Fitting a minibinder to a SnoaL-like protein

A site that mixes charged side chains, nonpolar patches and exposed backbone poses a chemical problem: a binder must cover the nonpolar surface while replacing the hydrogen bonds that polar groups otherwise make with water. Here the site belongs to a SnoaL-like protein from Alcaligenaceae, and the binder has 90 residues. All structures and binding outcomes below are computed, with no measurements behind them.

Target sequence: MPQHLNSRHDAALRECESIALQFMAHFDARNYEEAAKLFAPDGIWHRADISIRGREDFLKHMGARPPGIFVRHVITNLLARRTDQETIRVDSYVTVYRHDFAGDPVLPATLHSPDVVGRYTDVFRQVGGNWLLQEKSVSIDFKR

Starting binder: MKFISESEKKFYELIKKYAEKELKDSEIRGFWLKFDKKSGEYKLKLVLKKKDEISIFESKISKKDYELMKNFINSEEGQEFMRRYFGKDY

Structure prediction before any mutation:
């Protein structure tokens, strides 16, 4: 029973790793509706400063986000493992680059040292045949 | 808010000049500037938090103050200030 839960041929492991990447890509691109759809309806993002509870709460917070904050979440070292038949955990490193524009961004942005290097723990659950992000948490290892 | 330089203090005083009433009971959670080409107006925008409510405050500002705020944000000090007090996305 436990051995087959962590088979390297489990396609759902690669799918959840891809979703973790897609979420951060959508967030960085300000595609908040698409990012929200990757969460379970009641999914929780425990950010370093606040916890965002559910899709509606996520979109409310993102709607107030200043347009001049320019960020890139560089996700590396992704490792998925199944913890039960309906649950997959993805661990990863995150490196956050940031530049603050006074108004709309003009690229290329100035490169600064990263704001943080940390670890994401992403818990996915299968709901109605879909893998959705149920909980996202961060631990900060390095801080600017 | 604690300021580590005169420039940071001056920047906050510029914000306070236009938002003194709002800042009495709200925290700043975000900041940006806008130039409205249609009206020719320069605007300061703030994300304000009062308890659990989040709102956007907007004020027309002078071109001089707009340029002062913009120059501060573009400076190294301004970048560090923004990181210290506004927005965590991780």

Each variant is made from the reference, the best design so far, and compared with it. The starting binder is the first reference, and mutations carry forward only where stated.

1. E80F and K88E replace a glutamate that forms a salt bridge with target R144 and a lysine resting against target D49. The complex with this variant is predicted to be less tight than the reference complex. F80 still touches R144, and E88 pairs with target K143. The new salt bridge may not repay the lost one, although the two mutations cannot be judged separately.

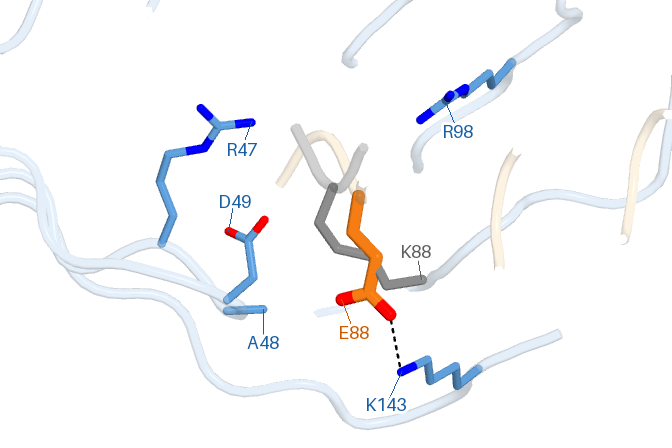
K88E, with the old side chain gray, the new one orange, and target residues including R47, D49 and K143 blue. These views use one predicted model apiece and draw its polar contacts as dashes; the discussion ignores those that don't recur across predictions.

2. M82Y and Y90L alter a methionine lying against target D100 and the terminal tyrosine, which contacts target A48, V96, V116 and I140 and shares a backbone hydrogen bond with A48. The computed result is much weaker binding. The binder cannot be placed reliably on the target, so no new contacts are available to explain the loss.

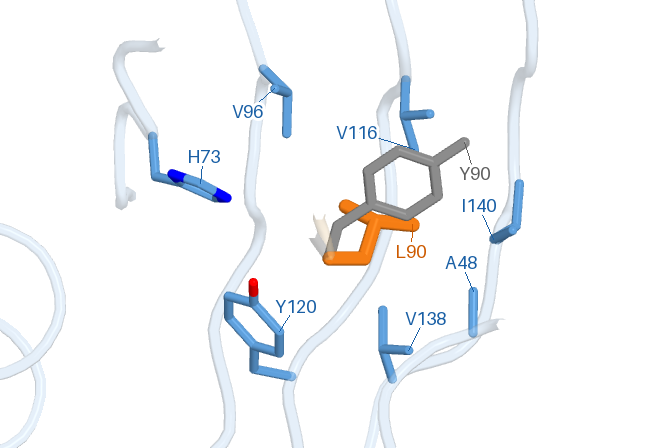
Y90L, shown with target A48, V96, V116 and I140.

3. I73N and Y90Q change an isoleucine touching target A102 and the same terminal tyrosine. When you put both into the binder, predicted affinity falls sharply. N73 gains a hydrogen bond to the backbone of target D100, but Q90 keeps only V116 of the tyrosine's nonpolar partners. A small polar amide probably fills this pocket poorly, though I73N may contribute.

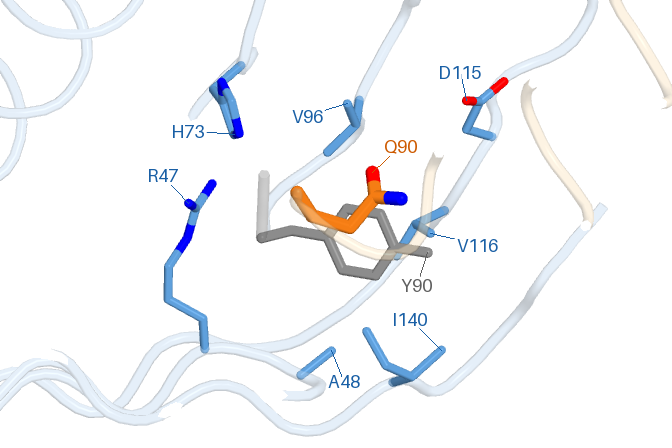
Y90Q, shown with target A48, H73, V96 and V116.

4. R83K, G87P and K88D replace an arginine paired with target D115, a glycine whose backbone hydrogen-bonds to target R98, and the lysine beside target D49. The modelled complex is less tight than that of the reference. K83 keeps the salt bridge and D88 pairs with target R65, but P87 loses the bond to R98, and binder W32 and V47 slip off target P66. Proline may constrain the loop and shift the binder's seating.

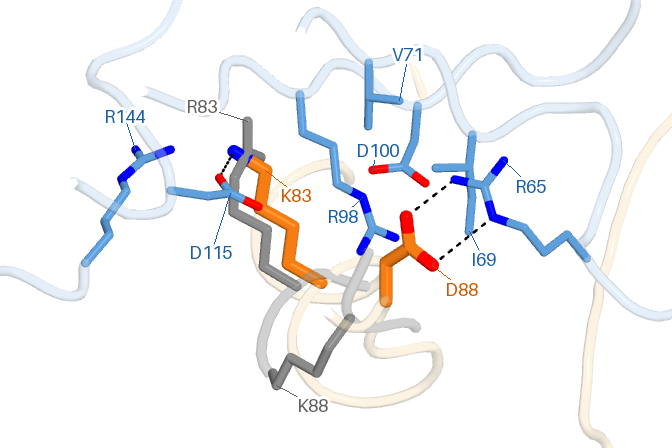
R83K and K88D, shown with target R65, I69, R98 and D115.

5. E76S and M82F change a glutamate with no lasting target contact and the methionine against target D100. Computed binding is essentially unaltered. S76 stays clear of the target and F82 still meets D100, which suggests that position 82 can accommodate a ring.

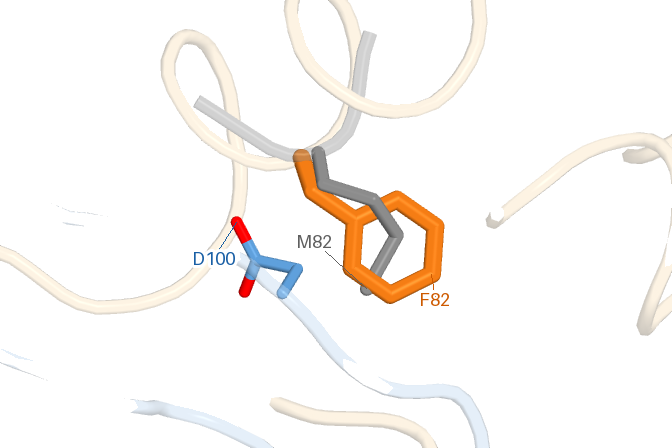
M82F, shown with target D100.

6. R29Y and F86M replace an arginine with no regular target partner and a phenylalanine whose backbone hydrogen-bonds to target R98. With these in the binder, predicted affinity rises, and the variant becomes the reference. Y29 hydrogen-bonds to target D49 and lies against target I50, which binder K49 and D52 now also reach. M86 only grazes the target, so the broader contact around Y29 is the likelier cause, although neither mutation is tested alone.

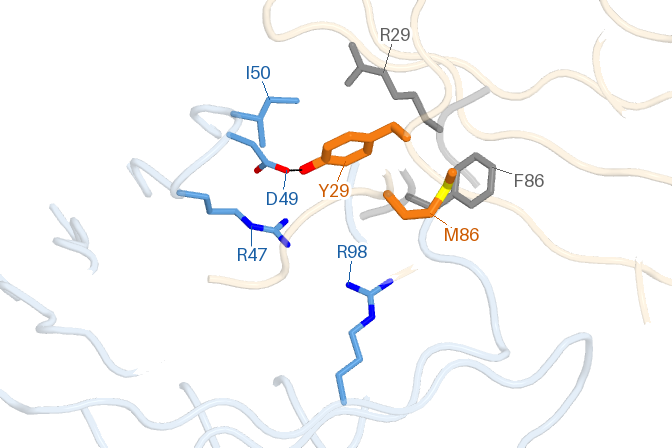
R29Y and F86M, shown with target R47, D49, I50 and R98.

7. L33A and Y90D alter a leucine that shares a backbone hydrogen bond with target A102 and the tyrosine in the nonpolar pocket. This variant is predicted to bind far less tightly than the reference. A33 preserves the backbone bond. D90 pairs with target R47 but abandons V96, V116 and I140 and approaches the like charge of target D49. A salt bridge seems a poor exchange for a buried ring.

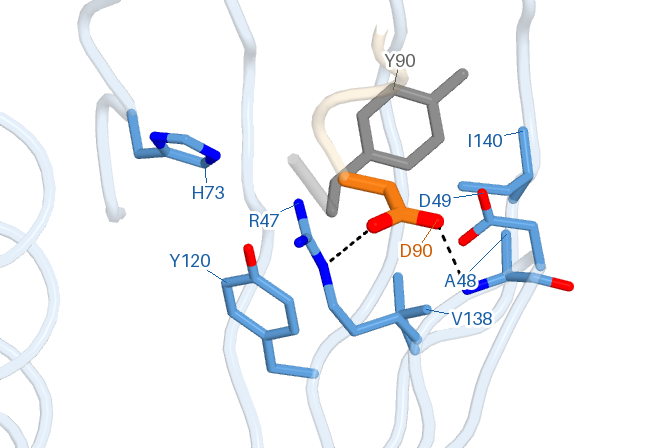
Y90D, shown with target R47, A48, D49 and Y120.

8. W32F and V47E change a tryptophan lying on target P66 and P67 and a valine touching target A64 and P66. The calculation gives much weaker binding. Both new residues keep those partners and add others, so the contacts alone do not explain the drop. The smaller ring may cover the prolines less well, and a carboxylate may be costly to strip of water here.

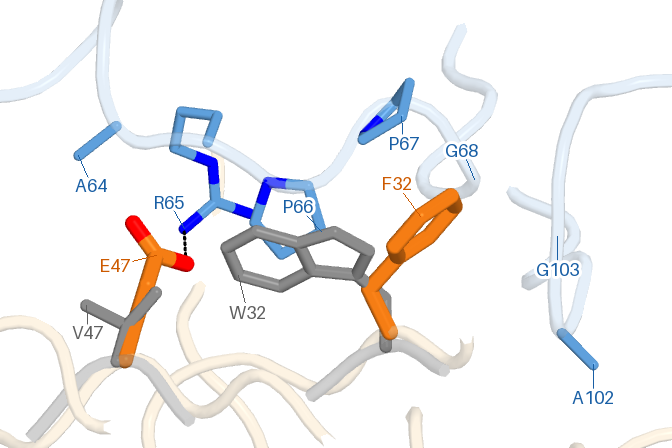
W32F and V47E, shown with target A64, R65, P66 and P67.

9. W32Y and I54L replace that tryptophan and an isoleucine against target K60 and H61. When you introduce them, expected affinity falls. Y32 hydrogen-bonds to target D104 but leaves P66, while L54 retains only H61. The added polar bond apparently fails to offset the lost packing.

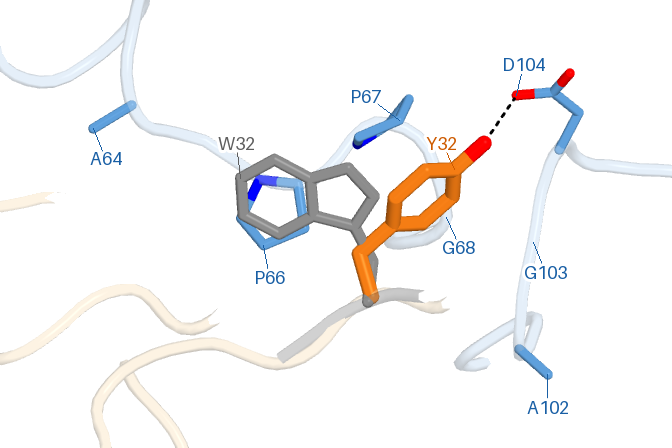
W32Y, shown with target P66, P67, A102 and D104.

10. K70I and D89Y alter a lysine that just brushes target A102 and an aspartate that touches target F27 and forms salt bridges with target R47 and R65. The predicted complex is far looser than the reference complex. I70 remains marginal, and Y89 lies against both arginines without balancing their charge. Loss of the salt bridges is the probable cause.

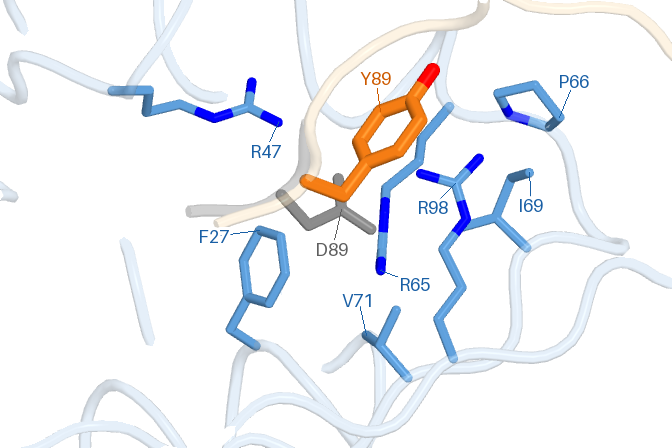
D89Y, shown with target F27, R47, R65 and I69.

11. W32F, M82W and G87D change the tryptophan on the target's prolines, the methionine at target D100 and the glycine bonded to target R98. Computed binding is much weaker. F32 loses target P66, W82 keeps D100, and D87 pairs with target R47 while sitting near the negative target D49. Any of these may matter, but another loss accompanying a smaller ring casts suspicion on position 32.

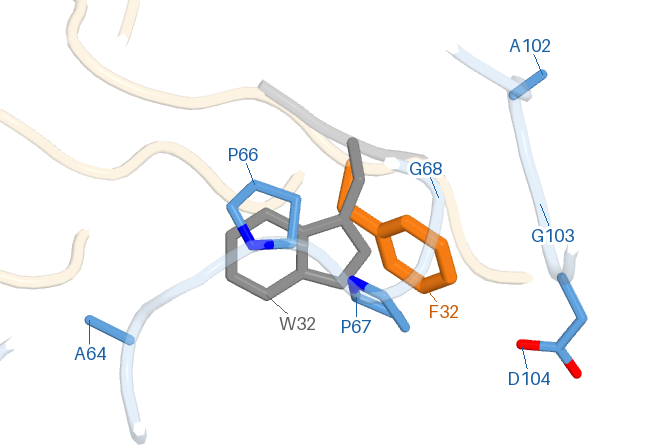
W32F, shown with target P66, P67 and G103.

12. I54L and R83E replace the isoleucine at target K60 and H61 and an arginine that contacts target D115 and R144. With both in place, predicted affinity roughly holds. L54 again keeps H61, and E83 touches both partners, perhaps trading repulsion from R144 for repulsion from D115. Unless the effects cancel, I54L is tolerated, which points to W32Y as the liability in variant 9.

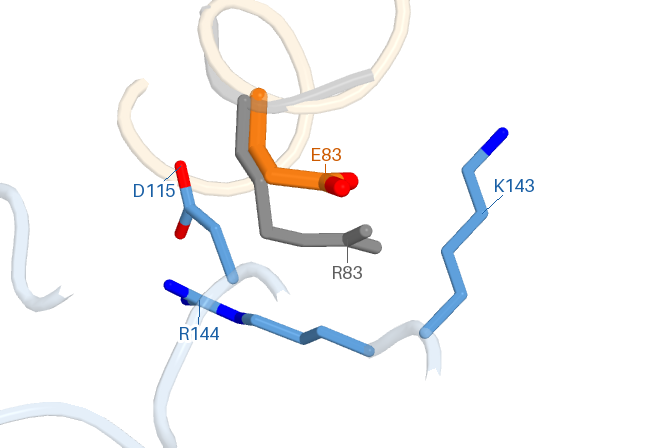
R83E, shown with target D115, K143 and R144.

13. W32Y, R83Q and D89L alter the tryptophan on target P66 and P67, the arginine beside target D115 and R144, and the aspartate paired with target R47 and R65. The variant is modelled as binding far less tightly than the reference. Q83 keeps its neighbours, Y32 loses P66, and L89 exchanges its salt bridges for packing against target I69, V71 and R98. The missing charge and smaller ring plausibly both contribute.

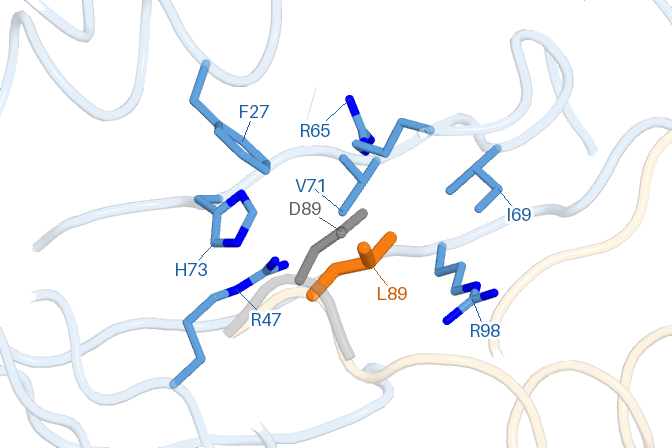
D89L, shown with target R47, R65, I69 and V71.

14. D52P and Q79I replace two hydrogen-bonding residues: the aspartate bonds to target S51 and H61, and the glutamate to target H99 and the backbone of D100. The computed outcome is much weaker binding. P52 makes no lasting contact, binder Y29 and K49 lose target I50, and I79 touches target H99 and H112 without hydrogen bonds. Two separate polar attachments appear to be disrupted at once.

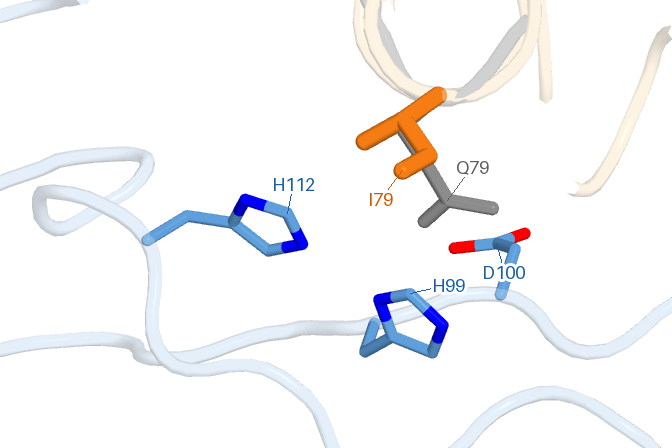
Q79I, shown with target H99, D100 and H112.

15. D52N, I54V and G87M change that same aspartate, the isoleucine at target K60 and H61, and the glycine whose backbone bonds to target R98. When you put all three into the binder, predicted affinity rises, and this variant becomes the reference. N52 and V54 keep only H61. M87 preserves the backbone bond and adds packing against target R65, P66 and I69. Its flexible side chain probably fills space that glycine leaves empty, though the gain belongs to the three mutations together.

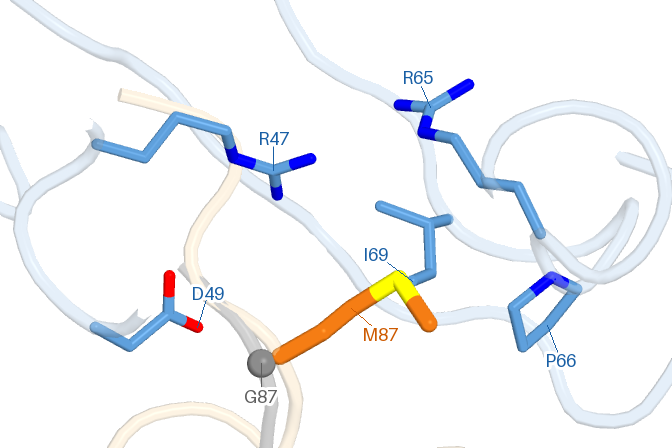
G87M, shown with target R65, P66 and I69.

16. F31V, L33F and I56Q replace a phenylalanine grazing target P66, the leucine backbone-bonded to target A102, and an isoleucine against target A64. The predicted complex is about as tight as the reference complex. All three contacts persist, and F33 adds packing on A102. These positions seem to depend little on the exact side chain.

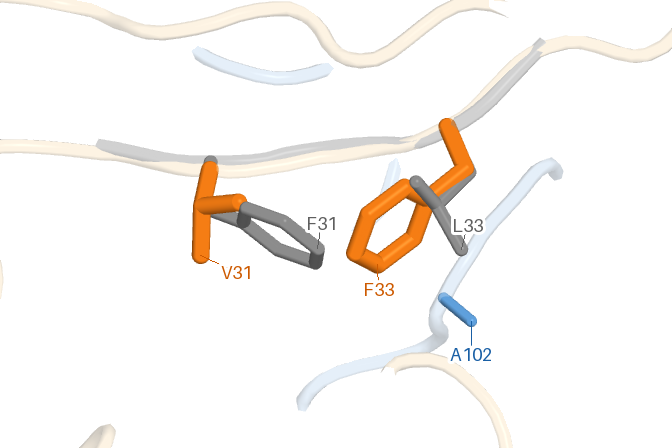
L33F and F31V, shown with target A102.

17. G30F, E80S and R83M alter a glycine scarcely reaching target P66, the glutamate paired with target R144, and the arginine that hydrogen-bonds to the R144 backbone. Calculated binding is much weaker. F30 contacts target P66, I69 and D100, S80 loses its salt bridge, and M83 keeps its packing but not the hydrogen bond. Since R83E gives up that bond with little effect, the lost salt bridge or crowding by F30 is the likelier cause.

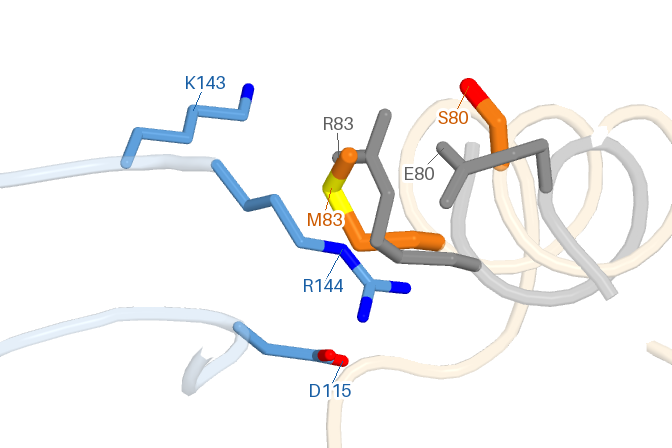
R83M and E80S, shown with target D115, K143 and R144.

18. A19G and V47S change a helix alanine outside the interface and the valine on target A64 and P66. With these mutations, expected affinity stays about level. S47 gives up P66 but hydrogen-bonds to the backbone of A64, and binder V54 gains contact with target K60 and A64. The gains and losses may balance.

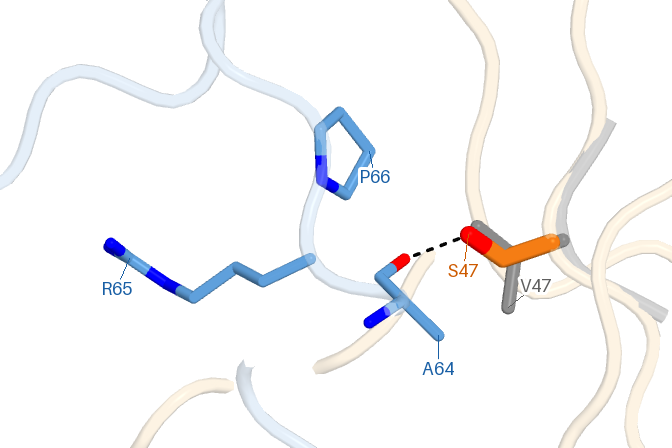
V47S, shown with target A64, R65 and P66.

The best design is variant 15, which carries R29Y, D52N, I54V, F86M and G87M and is predicted to bind more tightly than the starting binder.

Final binder: MKFISESEKKFYELIKKYAEKELKDSEIYGFWLKFDKKSGEYKLKLVLKKKNEVSIFESKISKKDYELMKNFINSEEGQEFMRRYMMKDY

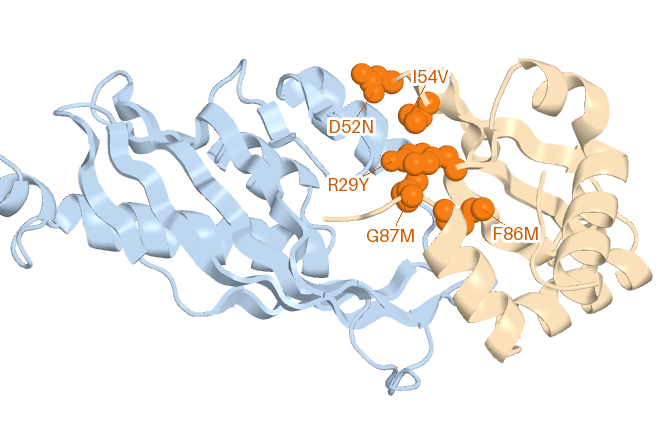
The final complex, with the target pale blue, the binder pale orange, and side chains that differ from the start as orange spheres.

Because every variant combines mutations, preferences at single positions remain inferences. The predictions most consistently favor three binder residues: Y90, whose ring occupies the pocket of target A48, V96, V116 and I140; D89, whose charge meets target R47 and R65; and W32, whose broad ring covers target P66 and P67. They also favor a tyrosine at 29 beside target D49 and I50, a flexible nonpolar side chain at 87, a hydrogen-bonding glutamine at 79, and a glutamate at 80 for target R144. Binder positions 31, 33, 54, 56, 82 and 83 allow some latitude, and 47 accepts a small polar residue.

The predictions discourage shrinking the ring at 32, removing the ring at 90 or neutralizing 89. Less directly, they count against proline at 52 or 87, an acid at 47, 87 or 88, and bulk at 30. Overall, they favor a binder that keeps its aromatic and charged anchors and adds packing from positions that previously offered the target little.